Target, a phage major capsid protein from Bacillota (possibly a single domain of it): MAFDNLKLEKGIYQDAAKEKKSFTEKLEEMDPTEQYKGTEHEGLDAFQRQLKRFDIKTAGSHSDVVSKFYQTYESTLLFPEHIDRTVREGIEEGNLLNQIVGTSTKIDAMQYTAVYGDTIDQEDIELTDIAEAAEFPETEIKLRNQNTKFYKRGRALKISYEALKLMKIDMFALHLRKMGVGIGKQQLRDALYTLIYGDGNKNAADILTVGKGPIGGTSGKLTYNEIVKFYMDFKQGYDVNTVLAPKDILTTILLMEEFKDPQAGFNFQKTGKMVNPIGSNWLRADIIEEGTIIGLDKKFCLEEVTVVNTMIEYDKIINRQVERAVISEIKGFNKIYKDSAKILKLK

Starting design, a 93-residue minibinder: GDEELERLMEENPELRELYDLIKRVYMRKGESKEEAERLAREMLRLMLELMKGKSPMESYRILREMMDFLQDYGVDEAQFEADEAYDEFMDSR

Folding the sequences together gives this model.
Amino acid sequence: MAFDNLKLEKGIYQDAAKEKKSFTEKLEEMDPTEQYKGTEHEGLDAFQRQLKRFDIKTAGSHSDVVSKFYQTYESTLLFPEHIDRTVREGIEEGNLLNQIVGTSTKIDAMQYTAVYGDTIDQEDIELTDIAEAAEFPETEIKLRNQNTKFYKRGRALKISYEALKLMKIDMFALHLRKMGVGIGKQQLRDALYTLIYGDGNKNAADILTVGKGPIGGTSGKLTYNEIVKFYMDFKQGYDVNTVLAPKDILTTILLMEEFKDPQAGFNFQKTGKMVNPIGSNWLRADIIEEGTIIGLDKKFCLEEVTVVNTMIEYDKIINRQVERAVISEIKGFNKIYKDSAKILKLK
Amino acid sequence: GDEELERLMEENPELRELYDLIKRVYMRKGESKEEAERLAREMLRLMLELMKGKSPMESYRILREMMDFLQDYGVDEAQFEADEAYDEFMDSR
Repeated sequence: MAFDNLKLEKGIYQDAAKEKKSFTEKLEEMDPTEQYKGTEHEGLDAFQRQLKRFDIKTAGSHSDVVSKFYQTYESTLLFPEHIDRTVREGIEEGNLLNQIVGTSTKIDAMQYTAVYGDTIDQEDIELTDIAEAAEFPETEIKLRNQNTKFYKRGRALKISYEALKLMKIDMFALHLRKMGVGIGKQQLRDALYTLIYGDGNKNAADILTVGKGPIGGTSGKLTYNEIVKFYMDFKQGYDVNTVLAPKDILTTILLMEEFKDPQAGFNFQKTGKMVNPIGSNWLRADIIEEGTIIGLDKKFCLEEVTVVNTMIEYDKIINRQVERAVISEIKGFNKIYKDSAKILKLK
Repeated sequence: GDEELERLMEENPELRELYDLIKRVYMRKGESKEEAERLAREMLRLMLELMKGKSPMESYRILREMMDFLQDYGVDEAQFEADEAYDEFMDSR
């Protein structure tokens, strides 16, 4: 079916939610990209073809204004997905969360509600409408044989439709990406909280301290010796393939003789990953307390559970009630194996 | 024209402030100063045209909301710029 002939309707969002898919993924089923190979539309996905169909220019300094989405009922249905895609870009910027999660599971809003929907979900929604930058209340969801703690992270758009419709789409997109970056940082904090303190099954990570126990050394001072001892404290079968550290630790590491190889510094500048004698990926995470290192085996550390979309917020956007809309994502994390992650503190 | 827009900004400090905010956003996206000024004027003209027929109070309220939204983006800016500067420093080593 040619993209010009698609009938866009709210039911597509509802079907997507039931199938744990995005609006774009549903459009791909209705209008497969493969049929455009060799045409002027090659390289566009189904959503981008709909933007072109309605002549909505979203990228670049010459983008259209937001009101362009609201010219017809069908074009209006593109706006919630545009917002979601743009926020997703921000969430995935830096993409550190996917470097520490071993498995990812999606559940729909109905599955989320049916399992443990007696949590404070309604209060979370109302608080979000009021407390735009605040952390949402934690919601505990048990899914099958595990006790999953879910976090709702997001913020209100904080602008009326009358003001928003006058804004250029590219300008609005910049703010949406920044919102996404904020959501992603909060989700990383939630994941690290679960990794460090466990998920309630007595699986908090062991804390090793420089100057004490098997690590030894001098309190507050990090040398190559302490790093080696930290790695060797992991049980056989775990590969410490990922290490998270804040700026102060990474700076100390880059100044060590074992890491001053010009090629090692060059690779870090090019890739954001540090080549080290032990072969782990050292990643900067300034959200981590200074003087703290987290080492982990990504494969055995965390499961991520994502609750796919709700239609409630999309309806608000469609009906021009933008100032009431909350852009958010619900994720929970389960710790797979306690011994897959450990913490090294300098003091 | 540009003369009429400049007069409006002289008469309306909030419009001048919005112009400056828009210009700063485009410059952070990598546009030259000259291009950012052109884009800011273009955006302001479009906004003023879309607000034709609205009362002065409605127009002021809308401009205020737009400025608050753009300034909210700027509240997190200092940390973002520091992170960017650090990354640029590390890339230059």

The site was built around the nonpolar target residues I159, A163, L166, M167, M171, F172 and L174. Charged and polar groups lay among and beside them: E162, K165, D170, H175 and K178 in helices, and S61, H62, S160 and K168 in loops.

The starting binder met this surface with three helices. On helix 2, I22, V25 and Y26 gathered around target M171, and K29 formed a salt bridge with target D170. Helix 3 placed M43 against target M167 and M171, and L50 against target L166. Helix 4 contributed I62, E65, M66, F69 and L70, which together reached from target I159 to H175.

All structures were computed, and whether a mutation helped or hurt binding was a prediction that no measurement checked. Each mutant was made from and compared with the reference, meaning the best design up to that point.

## Mutant 1: Y26W

Y26W, on helix 2, left the modelled interface about as good as before. The tyrosine had hydrogen-bonded to target D170 and rested against target M171. In a shifted pose, the tryptophan kept M171 and reached target S61 and K168, but made no bond to D170. The broader ring may have made up for the lost hydrogen bond. The starting design remained the reference.

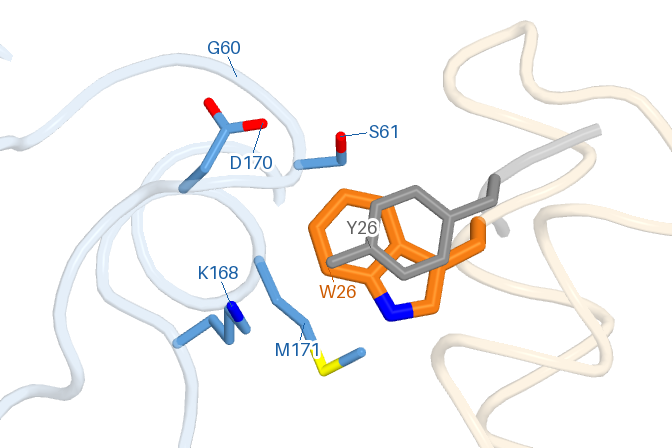
Binder Y26W, with the old side chain in gray, the new one in orange, and target residues including S61, K168, D170 and M171 in blue. Throughout, dashed lines are the polar contacts of just the one model drawn; the discussion ignores those that don't recur across predictions.

## Mutant 2: L46I/E65L/D72E

With L46I/E65L/D72E, the modelled interface deteriorated sharply, and the set was dropped. The mutant could not be placed reliably, so only the old contacts offered clues. Binder L46 on helix 3 had grazed target V65, and D72 on helix 4 had grazed target R155. Binder E65 had lain against target A163 and hydrogen-bonded to target S160, which a leucine side chain cannot do. That loss was a plausible cause, but the three mutations were not separated.

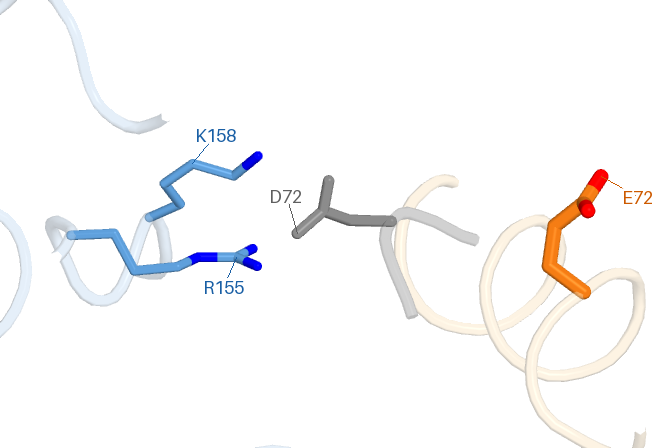
Binder D72E beside target R155 and K158.

## Mutant 3: F69T/Y86W/R93M

F69T/Y86W/R93M made the modelled interface deteriorate and was not kept. No dependable pose emerged. Binder Y86 on helix 5 and the terminal R93 had made no lasting contact, whereas F69 on helix 4 had nestled among target I159, M167, F172 and H175, with a backbone hydrogen bond to H175. Threonine is too small and polar to fill the space of a phenyl ring, which made F69T the likeliest culprit, though an unproven one.

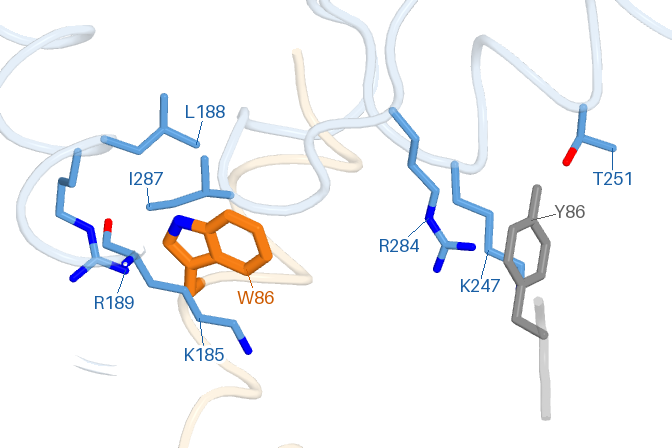
Binder Y86W, with target residues including K185, R189, R284 and I287.

## Mutant 4: M43Q

The helix 3 mutation M43Q improved the modelled interface. Methionine had offered only packing against target M167 and M171. Glutamine retained both contacts and added hydrogen bonds to the target backbone at L166 and K168. Its similar length and amide tip probably let it satisfy main-chain groups at the edge of the nonpolar patch. As the pose adjusted, binder L50 gained target K165, and binder V25 left target M171. This mutant became the reference.

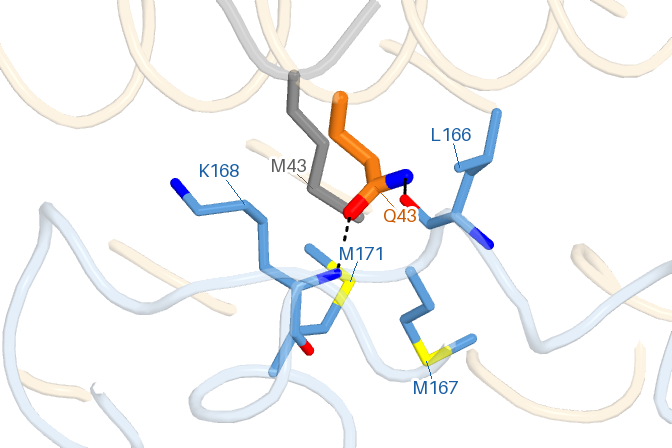
Binder M43Q among target L166, M167, K168 and M171.

## Mutant 5: I62K

After I62K on helix 4, the modelled interface deteriorated severely. The isoleucine had sat against target A163, and the lysine mutant had no trustworthy placement. An alanine offers a charged group no partner, and the nearby target K165 may have added repulsion. I62 was retained.

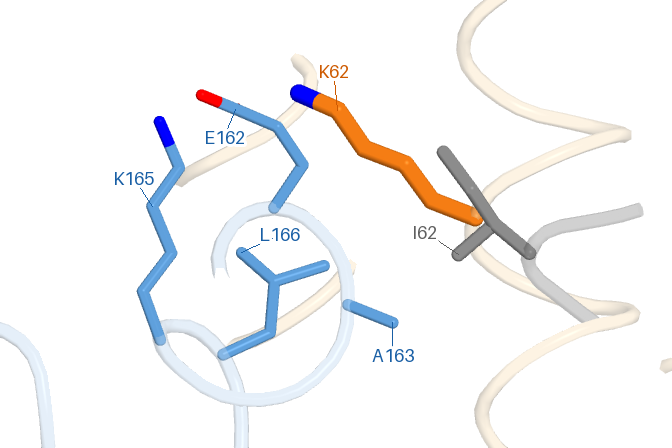
Binder I62K near target E162, A163, K165 and L166.

## Mutant 6: E31Q/Q43M/R93E

E31Q/Q43M/R93E caused a large deterioration of the modelled interface and was discarded. In a shifted pose, the restored methionine touched target M167, K168 and M171, and binder V25 returned to M171, but the hydrogen bonds to the target backbone were gone. Binder loop position 31 had no stable contact in either form, and position 93 lost a glancing one with target L254. The direction agreed with mutant 4, although the larger effect suggested that the two charge changes might also have mattered.

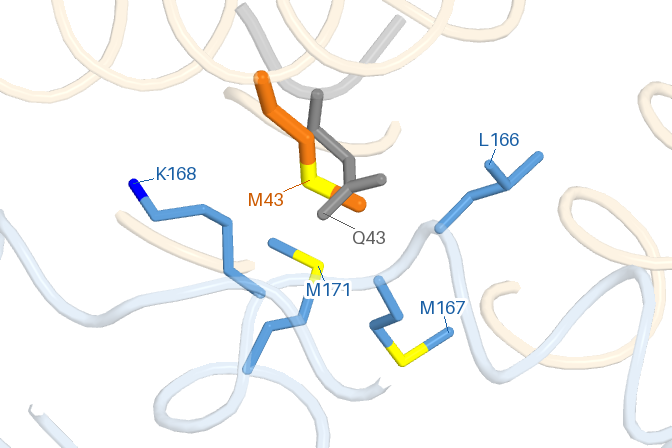
Binder Q43M with target L166, M167, K168 and M171.

## Mutant 7: R93W

R93W, at the binder's C terminus, made no appreciable difference to the quality of the modelled interface. Arginine had only brushed target L254, and tryptophan found no lasting partner, so this position appeared to contribute little. The pose moved and binder E65 gained packing against target I159 and S160, without net benefit. The reference stayed as it was.

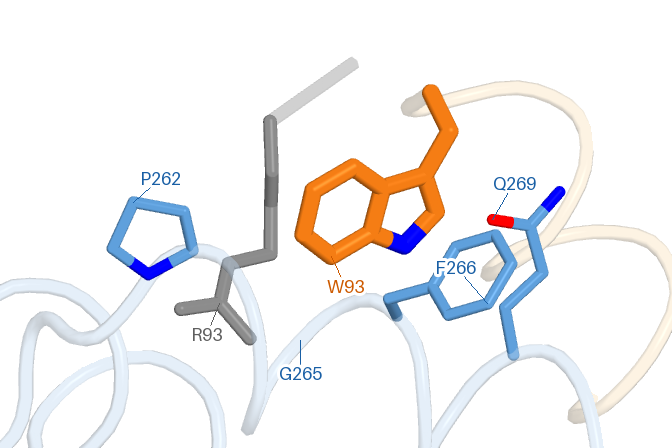
Binder R93W with target P262, G265, F266 and Q269.

## Mutant 8: E42Y/Y86V/F89L

Under E42Y/Y86V/F89L the modelled interface deteriorated, and none of the three was carried forward. Binder E42 on helix 3 had formed a salt bridge with target K168, while tyrosine, in an altered pose, merely leaned on that lysine. On helix 5, valine lost the contact that Y86 made with target R284 in the reference, and position 89 stayed unengaged. Either the missing charge pair or the lost packing could have been responsible.

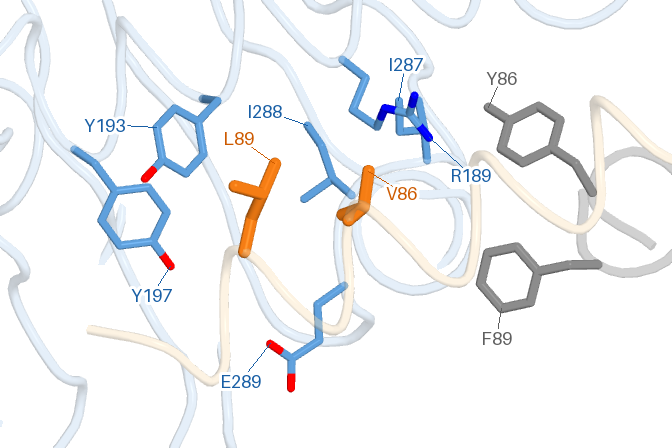
Binder Y86V/F89L, with target residues including R189, Y193, Y197 and I287.

## Mutant 9: Q43F/F69E/V75L

Combining Q43F/F69E/V75L made the modelled interface deteriorate greatly, and the reference was kept. There was no credible pose to inspect. Phenylalanine at binder position 43 could not reproduce the amide's bonds to the target backbone, and glutamate at 69 put a charge where a ring had met target I159, M167 and F172. Either mismatch might have sufficed. Binder V75, on helix 4, had no consistent contact to lose.

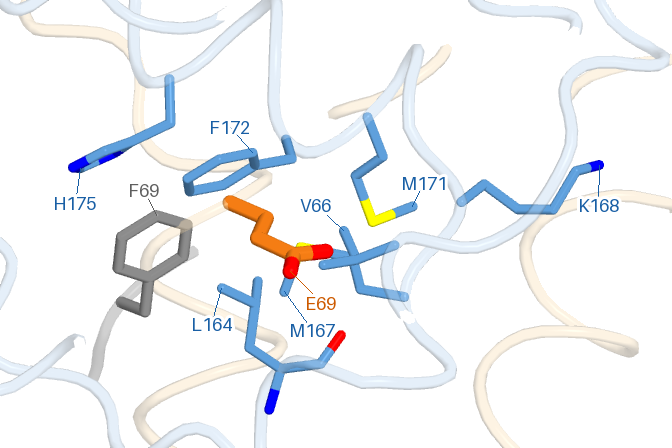
Binder F69E, with target residues including M167, M171, F172 and H175.

## Mutant 10: L50Y

With L50Y on helix 3, the modelled interface held level. Leucine had contacted target A163 and K165, whereas tyrosine lay on K165 and L166. The binder shifted, gaining a backbone hydrogen bond from V75 to target K178 and contacts from F80 to target M179 and G182. Meanwhile binder Q43 lost target M167, and binder Y73 lost target K178. Gains and losses seemed to cancel, and the reference did not change.

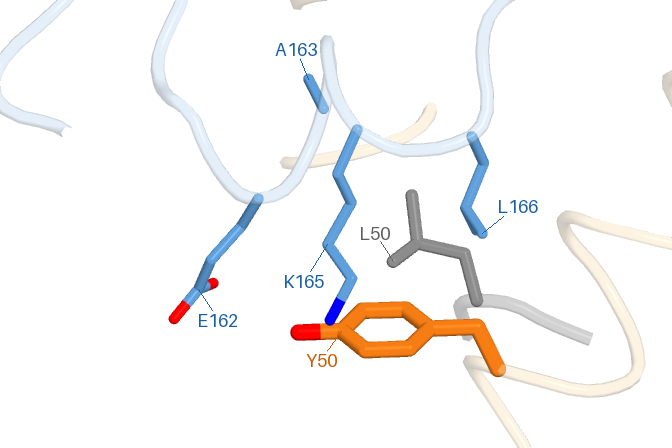
Binder L50Y alongside target E162, A163, K165 and L166.

## Mutant 11: M66F

M66F, on helix 4, brought an improvement in the modelled interface. Methionine had reached only target M167. Phenylalanine, with some movement of the binder, spanned both M167 and M171. Aromatic rings pair well with methionine side chains, and the broad, rigid ring probably covered this patch better. The reference now carried M43Q/M66F.

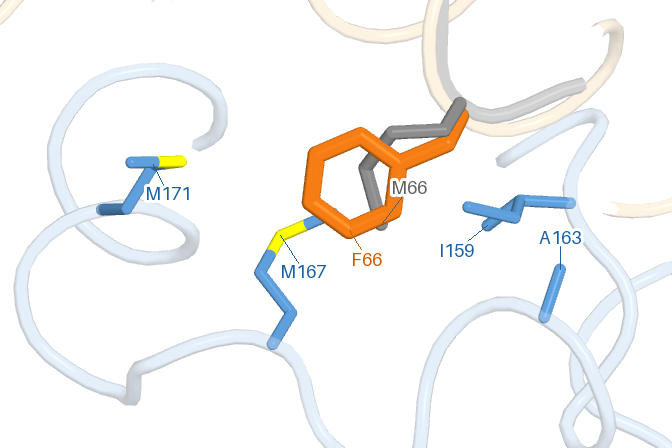
Binder M66F with target I159, A163, M167 and M171.

## Mutant 12: L46V

On introducing L46V in helix 3, the modelled interface deteriorated steeply. In the current reference, this leucine lay against target V65 and K168. The valine mutant could not be positioned with confidence. Valine is shorter and branches at the beta carbon, so it may have both fallen short of the target and suited the helix less well. This also cast suspicion on the beta-branched L46I in mutant 2. Leucine stayed.

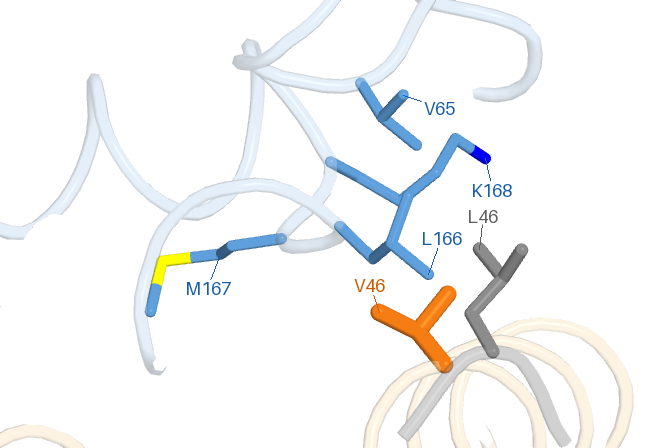
Binder L46V near target V65, L166, M167 and K168.

## Mutant 13: R38E/L50Y/D72P

R38E/L50Y/D72P improved the modelled interface, and all three entered the reference. Binder Y50 again lay on target K165 and L166, but now also hydrogen-bonded to target E162. On helix 3, R38 had only skimmed target S61 and H62, and on helix 4, D72 had formed a salt bridge with target R155. Neither replacement held a contact.

In the new pose, binder Y26 touched target S61, binder E31 hydrogen-bonded to the same serine, and binder M47 met target L166. Y26 gave up its bond to target D170, while Q43 lost target M167 and its bond to the K168 backbone. Proline may have reshaped helix 4 and helped reseat the binder. L50Y alone had been neutral in an earlier background, so no single mutation could be credited.

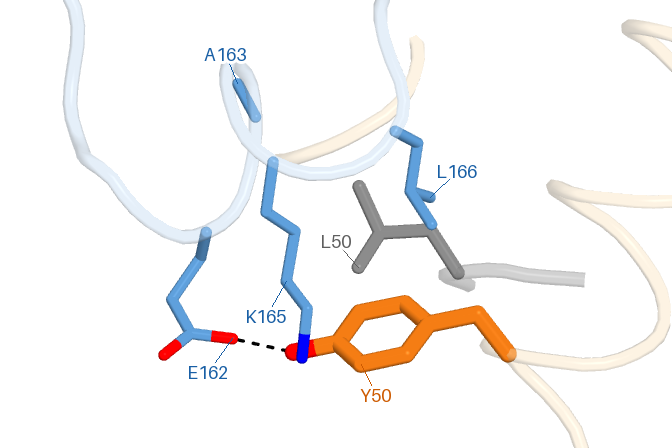
Binder L50Y with target E162, A163, K165 and L166.

## Mutant 14: V75L

V75L, on helix 4, led the modelled interface to deteriorate and was not adopted. Neither valine nor leucine engaged the target steadily. Elsewhere, binder I62 lost its contact with target E162, but the contacts did not explain how the mutation produced this result.

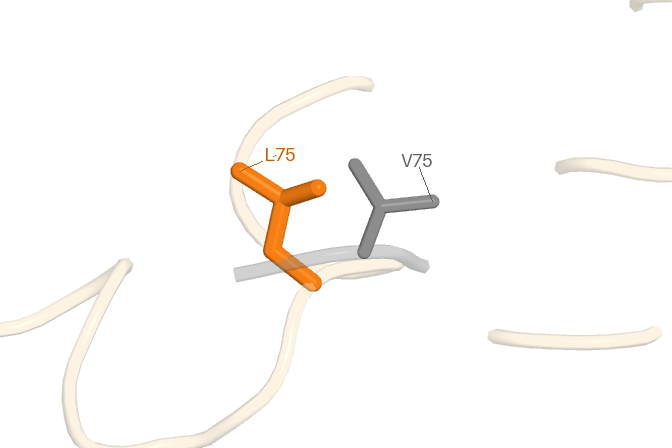
Binder V75L, with no target residue close enough to be drawn.

## Final design and what the target favored

The best design was mutant 13, carrying R38E/M43Q/L50Y/M66F/D72P. Its modelled interface was greatly improved over the start and was predicted with confidence.

Final sequence: GDEELERLMEENPELRELYDLIKRVYMRKGESKEEAEELAREQLRLMLEYMKGKSPMESYRILREFMDFLQPYGVDEAQFEADEAYDEFMDSR

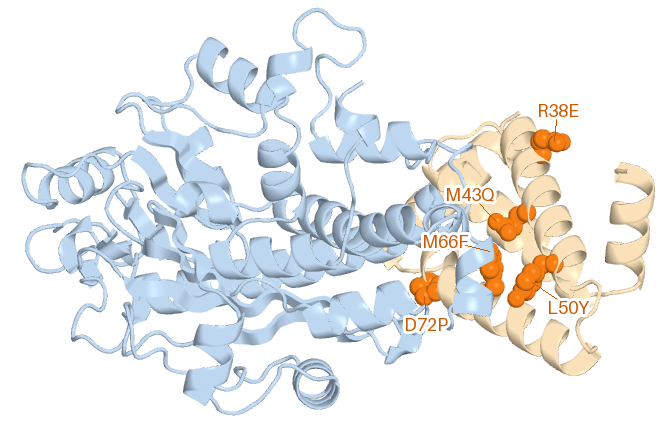
The whole final complex, with the target in pale blue, the binder in pale orange and the side chains that differ from the start as orange spheres.

The predictions favored a nonpolar binder face over target M167 and M171, with aromatic rings at 66 and 69, supported by I22 and L70. Beside it, binder I62 covered target A163, M47 met target L166, and leucine was preferred to valine at 46. At binder position 43, glutamine was favored over methionine, probably because it could hydrogen-bond to the target backbone.

Around this core, the favored design offered matching polar groups. Binder K29 and E42 paired with target D170 and K168. Binder E65, Y50 and Y73 hydrogen-bonded to target S160, E162 and H175, respectively, and binder E31 and E35 to target S61 and H62.

Single mutations in the binder argued against lysine at 62, valine at 46 and leucine at 75, while tryptophan at 26 or 93 brought no predicted gain. With less certainty, because the mutations came in groups, the predictions also disfavored a small polar or charged residue at 69 and the removal of the glutamates at 42 and 65.